A minibinder against a DUF4142 protein from Dysgonomonas

The target is a DUF4142 domain-containing protein from an unclassified Dysgonomonas. Its site is almost entirely helical, with hydrophobic patches set among polar and charged side chains. The binder has 71 residues and two helices.

Target sequence: MKNFLTILSCVILFSCNSQNKVNPEESLTLAYSSALQEQVTLSNKIQQAIAKGDFASFKSDVDTASVRLDRELSKINDLSVPAELNNYKSSAQEAITAFKNMTEIGNQFTQLTVNSTEQEYNDLITSFNELTSSKIPEAIEKVNGQKEKLIK

Starting binder sequence: EILSRKEILKQMLKFLNENSDKQFDQFPKFFKSSDDDDEEDEETEEILKSLKEENEEAKEAIEEALEELDQ

In silico complex, binder last:
Amino acid sequence: MKNFLTILSCVILFSCNSQNKVNPEESLTLAYSSALQEQVTLSNKIQQAIAKGDFASFKSDVDTASVRLDRELSKINDLSVPAELNNYKSSAQEAITAFKNMTEIGNQFTQLTVNSTEQEYNDLITSFNELTSSKIPEAIEKVNGQKEKLIK
Amino acid sequence: EILSRKEILKQMLKFLNENSDKQFDQFPKFFKSSDDDDEEDEETEEILKSLKEENEEAKEAIEEALEELDQ
């Protein structure tokens, strides 16, 4: 087994003391970007599972995404920020919460069986489509809007 | 409403085509520094390339499933 053990996350933790202080805006952006990467990966894997009709092999992917999203949200929750960053922090928290809803949808897909009804399957698809077509893009757009205000 | 498998796959492909371009254009640029360090730019590009490849894999899986339904 090759240890890709989290070079990105480990490097950040070991480097904190060399710079005295970590910029809170950069910390927010790093945590949010990591969560967004997980959301993109999970969404693509759910779509592949739907296309193949095979959800059994992807439970591990859902569990991994859930743990990583919780970690990034906790980093943001624990971050003390100046008042001018409050809206950026809040929008990032809201977005990662929306990303976590994707892990719940993914987990429900892993629970489908041959005895599940077409209605149960279609309800999950409807929930997935609502997340991907409106709730998640809206949350991302809000984060981007708050970040743009900080540049000026 | 209950959608057929073909309708579901067409919906998913439409969402991927419409959302992937917007999503990647709006991806935050968090590895750029005030320095002119090309290694940080390369890391950001590698991350985006990997995510785009995953998106293309999902599109290909959906397209293959649609082709099988037309046979």
């Amino acid at each position: 087994m090759k240890n890709f053990l989290t070079i990105l996350s480990c490097v950040i933790l070991f480097s904190c003391n060399s710079q005295n202080k970590v910029n809170p805006e950069e910390s927010l952006t790093l945590a949010y970007s990591s969560a967004l990467q997980e959301q993109v990966t999970l969404s693509n894997k759910i779509q592949q599972a739907i296309a193949k009709g095979d959800f059994a092999s992807f439970k591990s992917d859902v569990d991994t995404a859930s743990v990583r999203l919780d970690r990034e949200l906790s980093k943001i929750n624990d971050l003390s920020v100046p008042a001018e960053l409050n809206n950026y922090k809040s929008s990032a928290q809201e977005a990662i919460t929306a990303f976590k809803n994707m892990t719940e949808i993914g987990n429900q897909f892993t629970q489908l069986t041959v005895n599940s009804t077409e209605q149960e399957y279609n309800d999950l698809i409807t929930s997935f489509n609502e997340l991907t077509s409106s709730k998640i893009p809206e949350a991302i757009e809000k984060v981007n809007g708050q970040k743009e205000k900080l540049i000026k | 409403e209950i959608l057929s498998r073909k309708e579901i796959l067409k919906q998913m492909l439409k969402f991927l085509n419409e959302n992937s371009d917007k999503q990647f254009d709006q991806f935050p640029k968090f590895f750029k520094s005030s320095d002119d360090d090309d290694e940080e730019d390369e890391e950001t590009e590698e991350i985006l390339k990997s995510l785009k490849e995953e998106n293309e894999e999902a599109k290909e899986a959906i397209e293959e499933a649609l082709e099988e339904l037309d046979q």

At the outset, the binder's first helix runs from target Y121, I125 and I50 toward L36 and Y32. Its second helix follows target Q37, T41, N44, Q48 and A51. Each step makes one or more swaps in the working design, the best binder so far. All structures and binding effects here come from computation rather than measurement.

The first step is E1R+K22R. Binder E1 grazes target N122, and K22, in the first helix, grazes target E141. Predicted affinity is higher, and both swaps enter the working design. R1 remains marginal, whereas R22 rests on target P137 and forms a salt bridge with E141. This charge pair is the likelier source of the gain, though neither swap is tested alone.

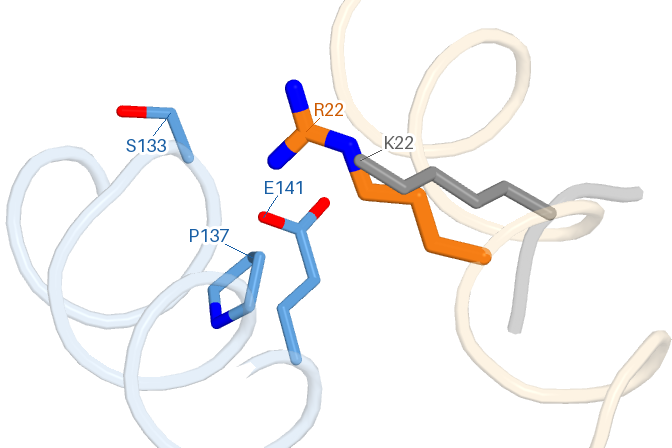
K22R beside target S133, P137 and E141, with the old side chain gray, the new one orange and target residues blue. Only one of the repeated predictions is pictured each time, with dashes for its possible hydrogen bonds; the text follows the consensus of the predictions, so the two can differ.

In S33V+E54Q, the binder's serine starts against target E26, and its glutamate hydrogen bonds to target T41. Computed binding is about the same, so neither swap is kept. V33 adds contact with target L30, and Q54 preserves the bond to T41, which an amide can form as well as a carboxylate.

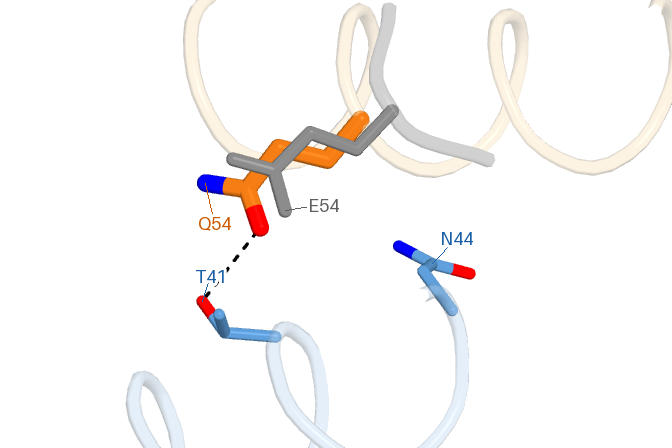
E54Q beside target T41 and N44.

L3I+F31Y+A65R alters three separate contacts: the backbone of L3 bonds to target N122, F31 lies against target S33, and A65 meets target A51. The combination is computed to be strongly unfavorable and is dropped. No reliable bound arrangement emerges. Crowding by the larger residues at 31 or 65 is plausible, but no single swap can be blamed.

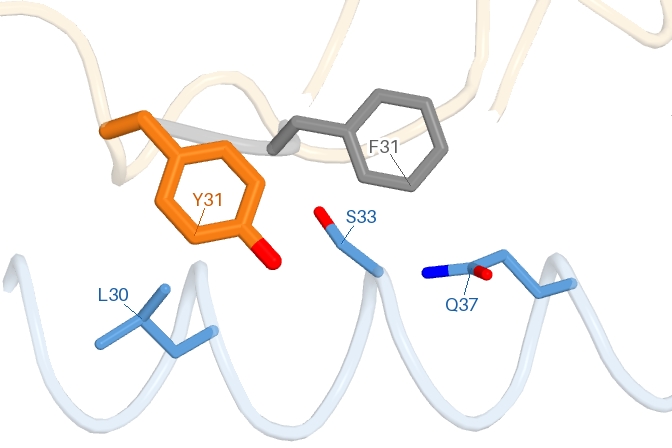
F31Y near target L30, S33 and Q37, with the variant laid onto the earlier design's pose.

T44I+E54Q changes a second-helix threonine with no lasting target contact, along with the glutamate bonded to target T41. Computed binding goes down sharply, and the working design stands. I44 still has no steady partner and Q54 still holds target T41, so the contacts do not explain the loss. Since E54Q was tolerated earlier, suspicion falls on T44I.

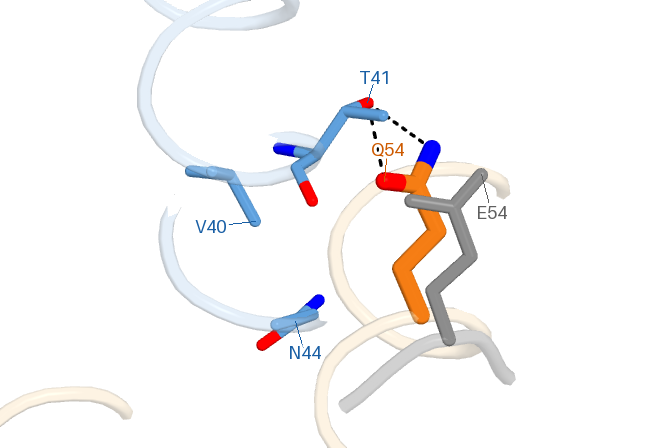
E54Q with target V40, T41 and N44.

A58E replaces a small second-helix residue that sits against target N44. The variant is predicted to bind much more weakly and is set aside. It cannot be placed on the target with confidence. A long, charged side chain probably fits poorly where the helices approach closely.

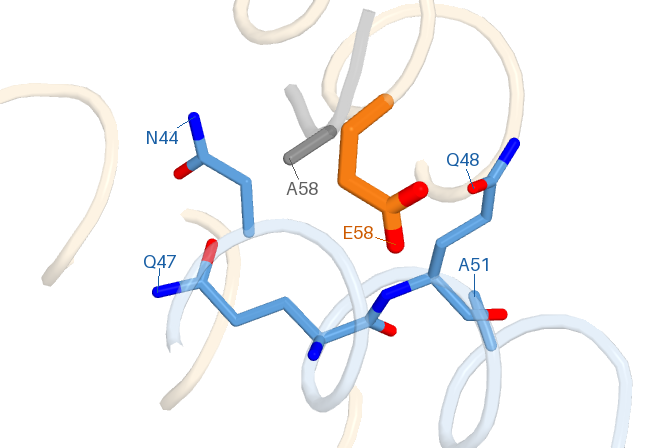
A58E near target N44, Q47, Q48 and A51.

R22D exchanges the arginine that touches target P137 and pairs with E141. Predicted affinity is far lower, so arginine stays. There is no dependable pose to inspect, but the likely cause is a short acidic side chain that loses the salt bridge and repels target E141.

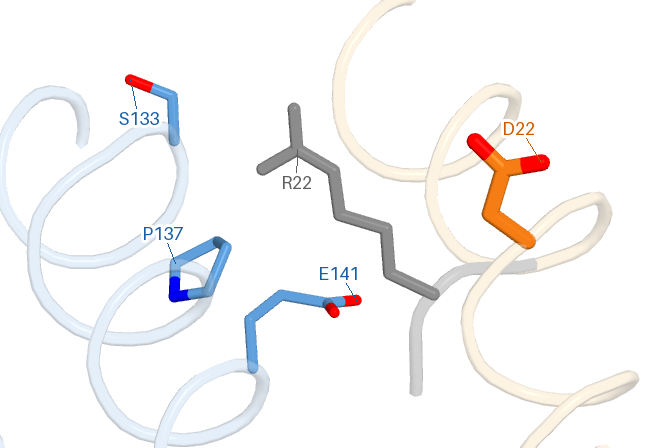
R22D near target S133, P137 and E141.

A58T returns to the alanine facing target N44. This swap is computed to be favorable and is carried forward. T58 hydrogen bonds to target N44 and Q48 and fits against Q47 and Q48. Threonine appears compact enough for a space that glutamate does not suit, while offering a hydroxyl to the surrounding amides.

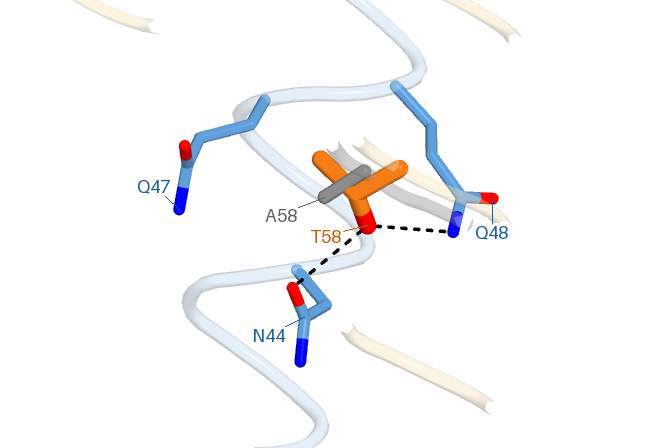
A58T among target N44, Q47 and Q48.

Next comes M12Q+S34L+E54Q. M12, in the first helix, lies on target Q47 and I50, loop residue S34 has no steady partner, and E54 bonds to target T41. Computed binding goes down steeply, and the swaps are discarded. The binder shifts, with Q12 bonding to target T126 and N129 and L34 reaching target T29 and K147. Binder I2 loses target E118, Q119 and N122. The new contacts may come at the expense of the original seating.

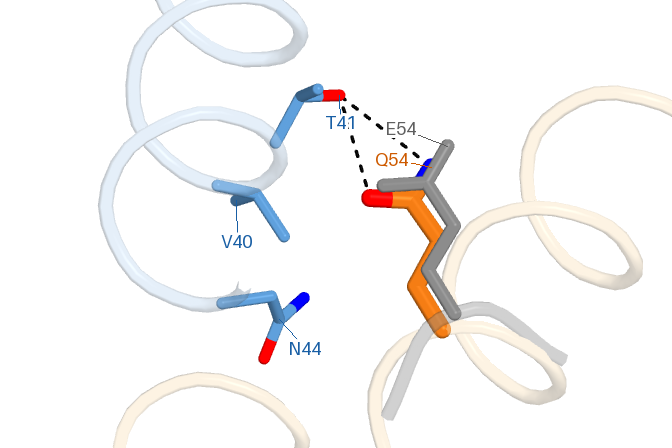
E54Q alongside target V40, T41 and N44.

I2M+P28A+L51Y involves I2 on target E118, Q119 and N122, P28 on target T29, Y32, S33 and K147, and L51 on target Q37 and V40. The variant is predicted to bind more tightly and becomes the working design. M2 keeps the same partners, A28 makes no steady contact, and Y51 retains target V40. Elsewhere, binder Q26 gains a hydrogen bond to the backbone of target P137. Removing proline may let the first helix settle better, but the three swaps cannot be separated.

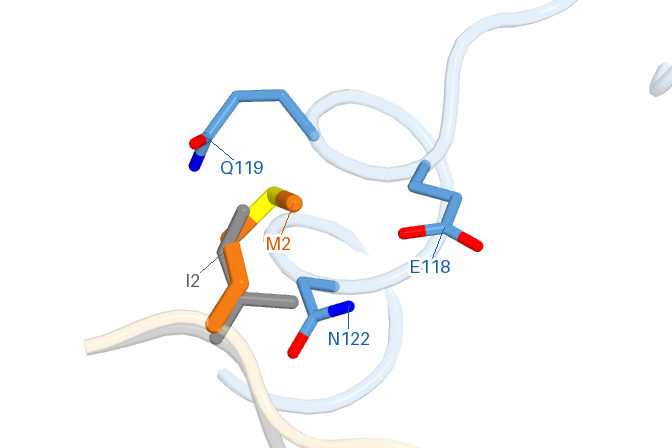
I2M beside target E118, Q119 and N122.

Before S34L+E39F+E54Q, S34 brushes target K147, E39 has no regular partner, and E54 touches target T41 and N44. Predicted affinity is lower with these swaps, and none is retained. L34 meets target T29, F39 meets target L30, and Q54 bonds to target N44. The pose moves, breaking the hydrogen bonds from binder L3 to target N122 and from binder R5 to target A51. Those losses probably outweigh the added packing.

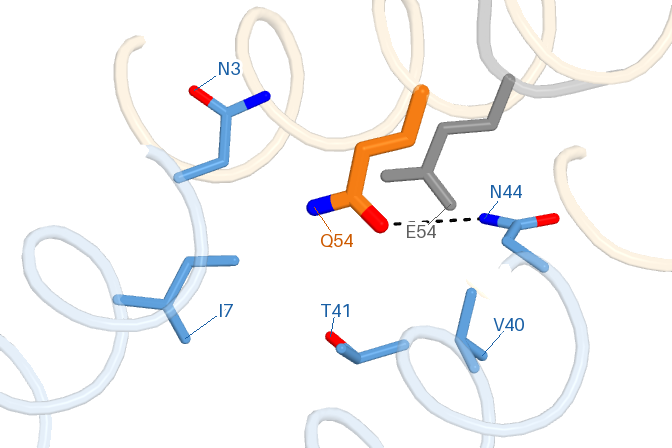
E54Q with target N3, I7, V40, T41 and N44.

K29R changes a first-helix lysine that leans on target N44's distant counterpart N144 and forms a salt bridge with target E148. Computed binding is essentially unchanged, and lysine remains. R29 bridges to both target E141 and E148. The cost of taking charged groups out of water may offset the extra pairing.

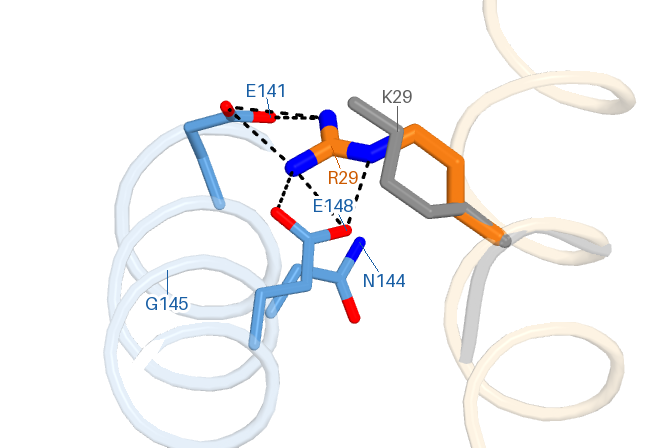
K29R near target E141, N144, G145 and E148.

R22Y+S34F+I47E replaces R22, which by now only grazes target P137, together with S34 near target K147 and I47 against target Q37. The set is computed to be highly unfavorable and is not adopted. Y22 bonds to target E141 and F34 rests on target T29, but E47 scarcely reaches target Q37. Binder Q26 also loses its bond to target P137. Poorer packing at binder position 47 is one possible cause among several.

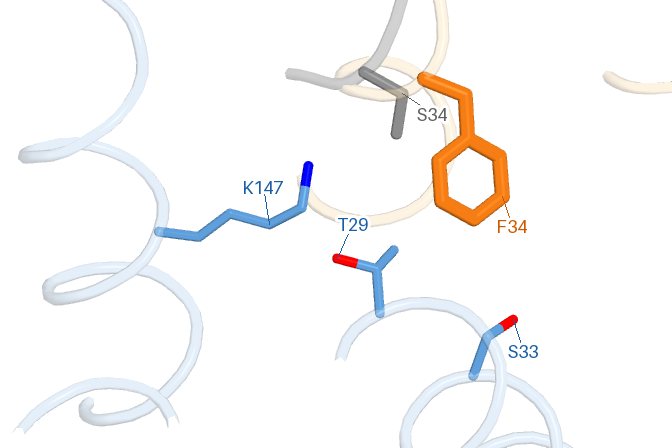
S34F near target T29, S33 and K147.

M2I restores the original residue where methionine touches target E118, Q119 and N122. Predicted affinity holds about level, and M2 stays. I2 keeps target Q119 and N122. This suggests that the earlier three-swap gain owes more to P28A, L51Y or both.

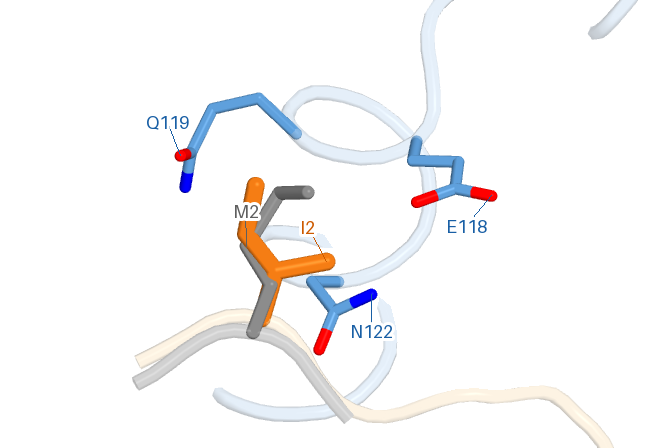
M2I beside target E118, Q119 and N122.

S34L+E39F revisits the serine that skims target K147 and the glutamate with no steady partner, this time leaving E54 in place. The variant is predicted to bind far more weakly and is rejected. F39 lies on target L30, while L34 makes only glancing contacts. The binder again shifts and loses the hydrogen bonds from L3 to target N122 and from R5 to target A51, so that displacement does not require E54Q.

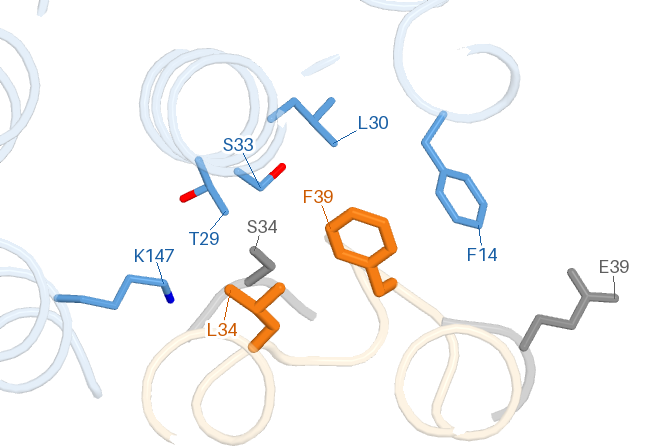
E39F and S34L near target F14, T29, L30, S33 and K147, with the old binder laid onto the new pose.

M12Q+S34L+E54Q is now applied to the updated working design, where M12 contacts target Q47 and I50, S34 brushes target K147, and E54 bonds to target T41. Computed binding goes down, and nothing is kept. Q12 again turns to target T126 and N129 in a shifted pose, and binder M2 loses its partners. Methionine's fit against target I50 may help seat the helix, although S34L also accompanies shifts when M12 is intact.

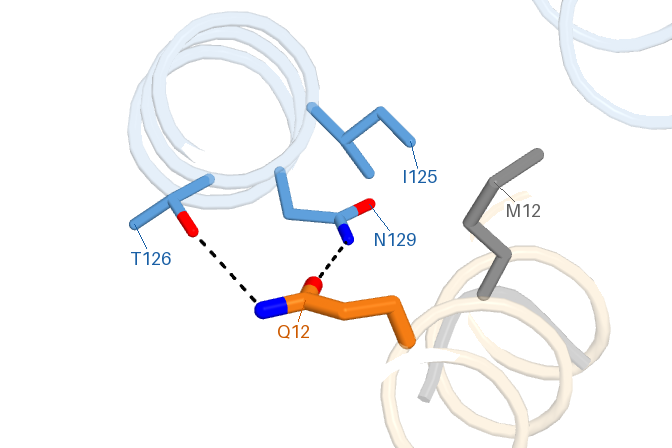
M12Q near target I125, T126 and N129, with the old binder laid onto the new pose.

I47V+T58R+A61P acts along the second helix, where I47 touches target Q37, T58 bonds to target N44 and Q48, and A61 lightly meets target Q48 and A51. Predicted affinity is much lower, leaving the working design as it is. No trustworthy pose results. Arginine may be too long for position 58, as glutamate seemed to be, and proline may disrupt the helix.

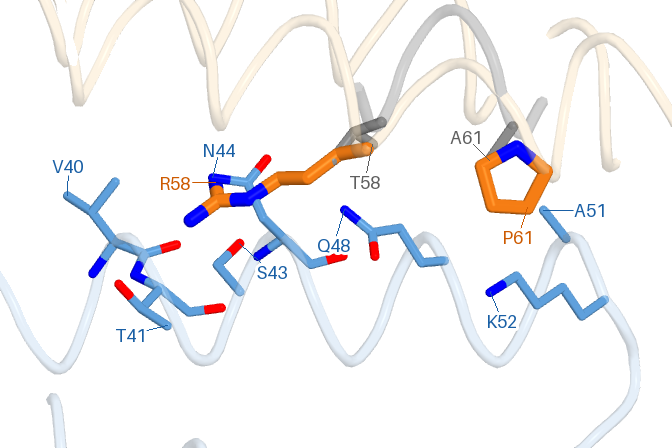
T58R and A61P near target N44, Q48, A51 and K52, with the variant laid onto the earlier design's pose.

E54Q alone changes the glutamate that bonds to target T41 and lies against T41 and N44. The swap is computed to be roughly neutral, and E54 remains. Q54 keeps the bond to target T41 and the contact with N44. The charge seems dispensable, which points to the companion swaps in the earlier losses involving E54Q.

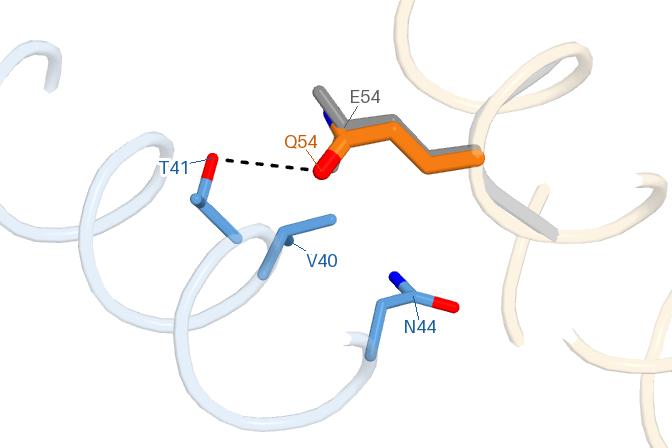
E54Q next to target V40, T41 and N44.

The best design overall is E1R+I2M+K22R+P28A+L51Y+A58T. It is predicted to bind much more tightly than the starting binder, and its interface is modelled with confidence.

Final binder sequence: RMLSRKEILKQMLKFLNENSDRQFDQFAKFFKSSDDDDEEDEETEEILKSYKEENEETKEAIEEALEELDQ

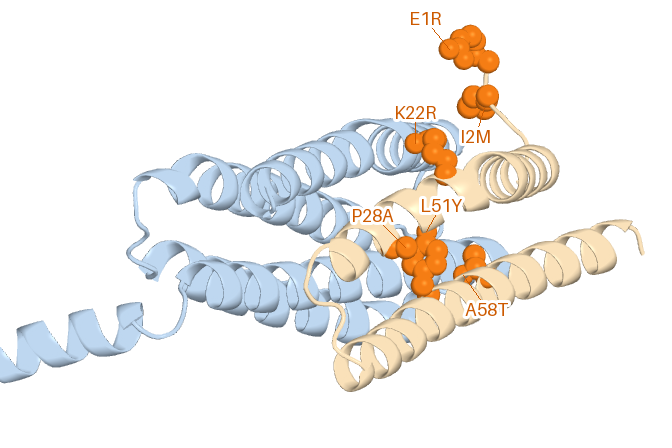
The final complex, with the target pale blue, the binder pale orange and side chains that differ from the start as orange spheres.

The predictions favor a binder that stays seated along the whole site. At one end, L3 and R5 hydrogen bond to target N122 and the backbone of target I50 and A51, while hydrophobic I8, L9 and M12 cover target Y121, I125 and I50. At the other, aromatic F27, F30 and F31 gather around target L36. Binder Q26 and K29 supply polar contacts to target E141, N144 and E148. On the second helix, I47 and Y51 lie against target Q37 and V40, position 54 accepts glutamate or glutamine, and position 58 does best with compact, hydrogen-bonding threonine. The favored combinations also include arginine at 22 and alanine at 28.

The predictions argue against aspartate at binder position 22 and long, charged residues at 58. With less certainty, because these swaps appear only in combinations, they disfavor polar replacements at 12 and 47, proline at 61, and bulky hydrophobic residues at 34, 39 and 44. Extra contacts near the binder's central loop bring no predicted benefit when its N-terminal end loses its hold.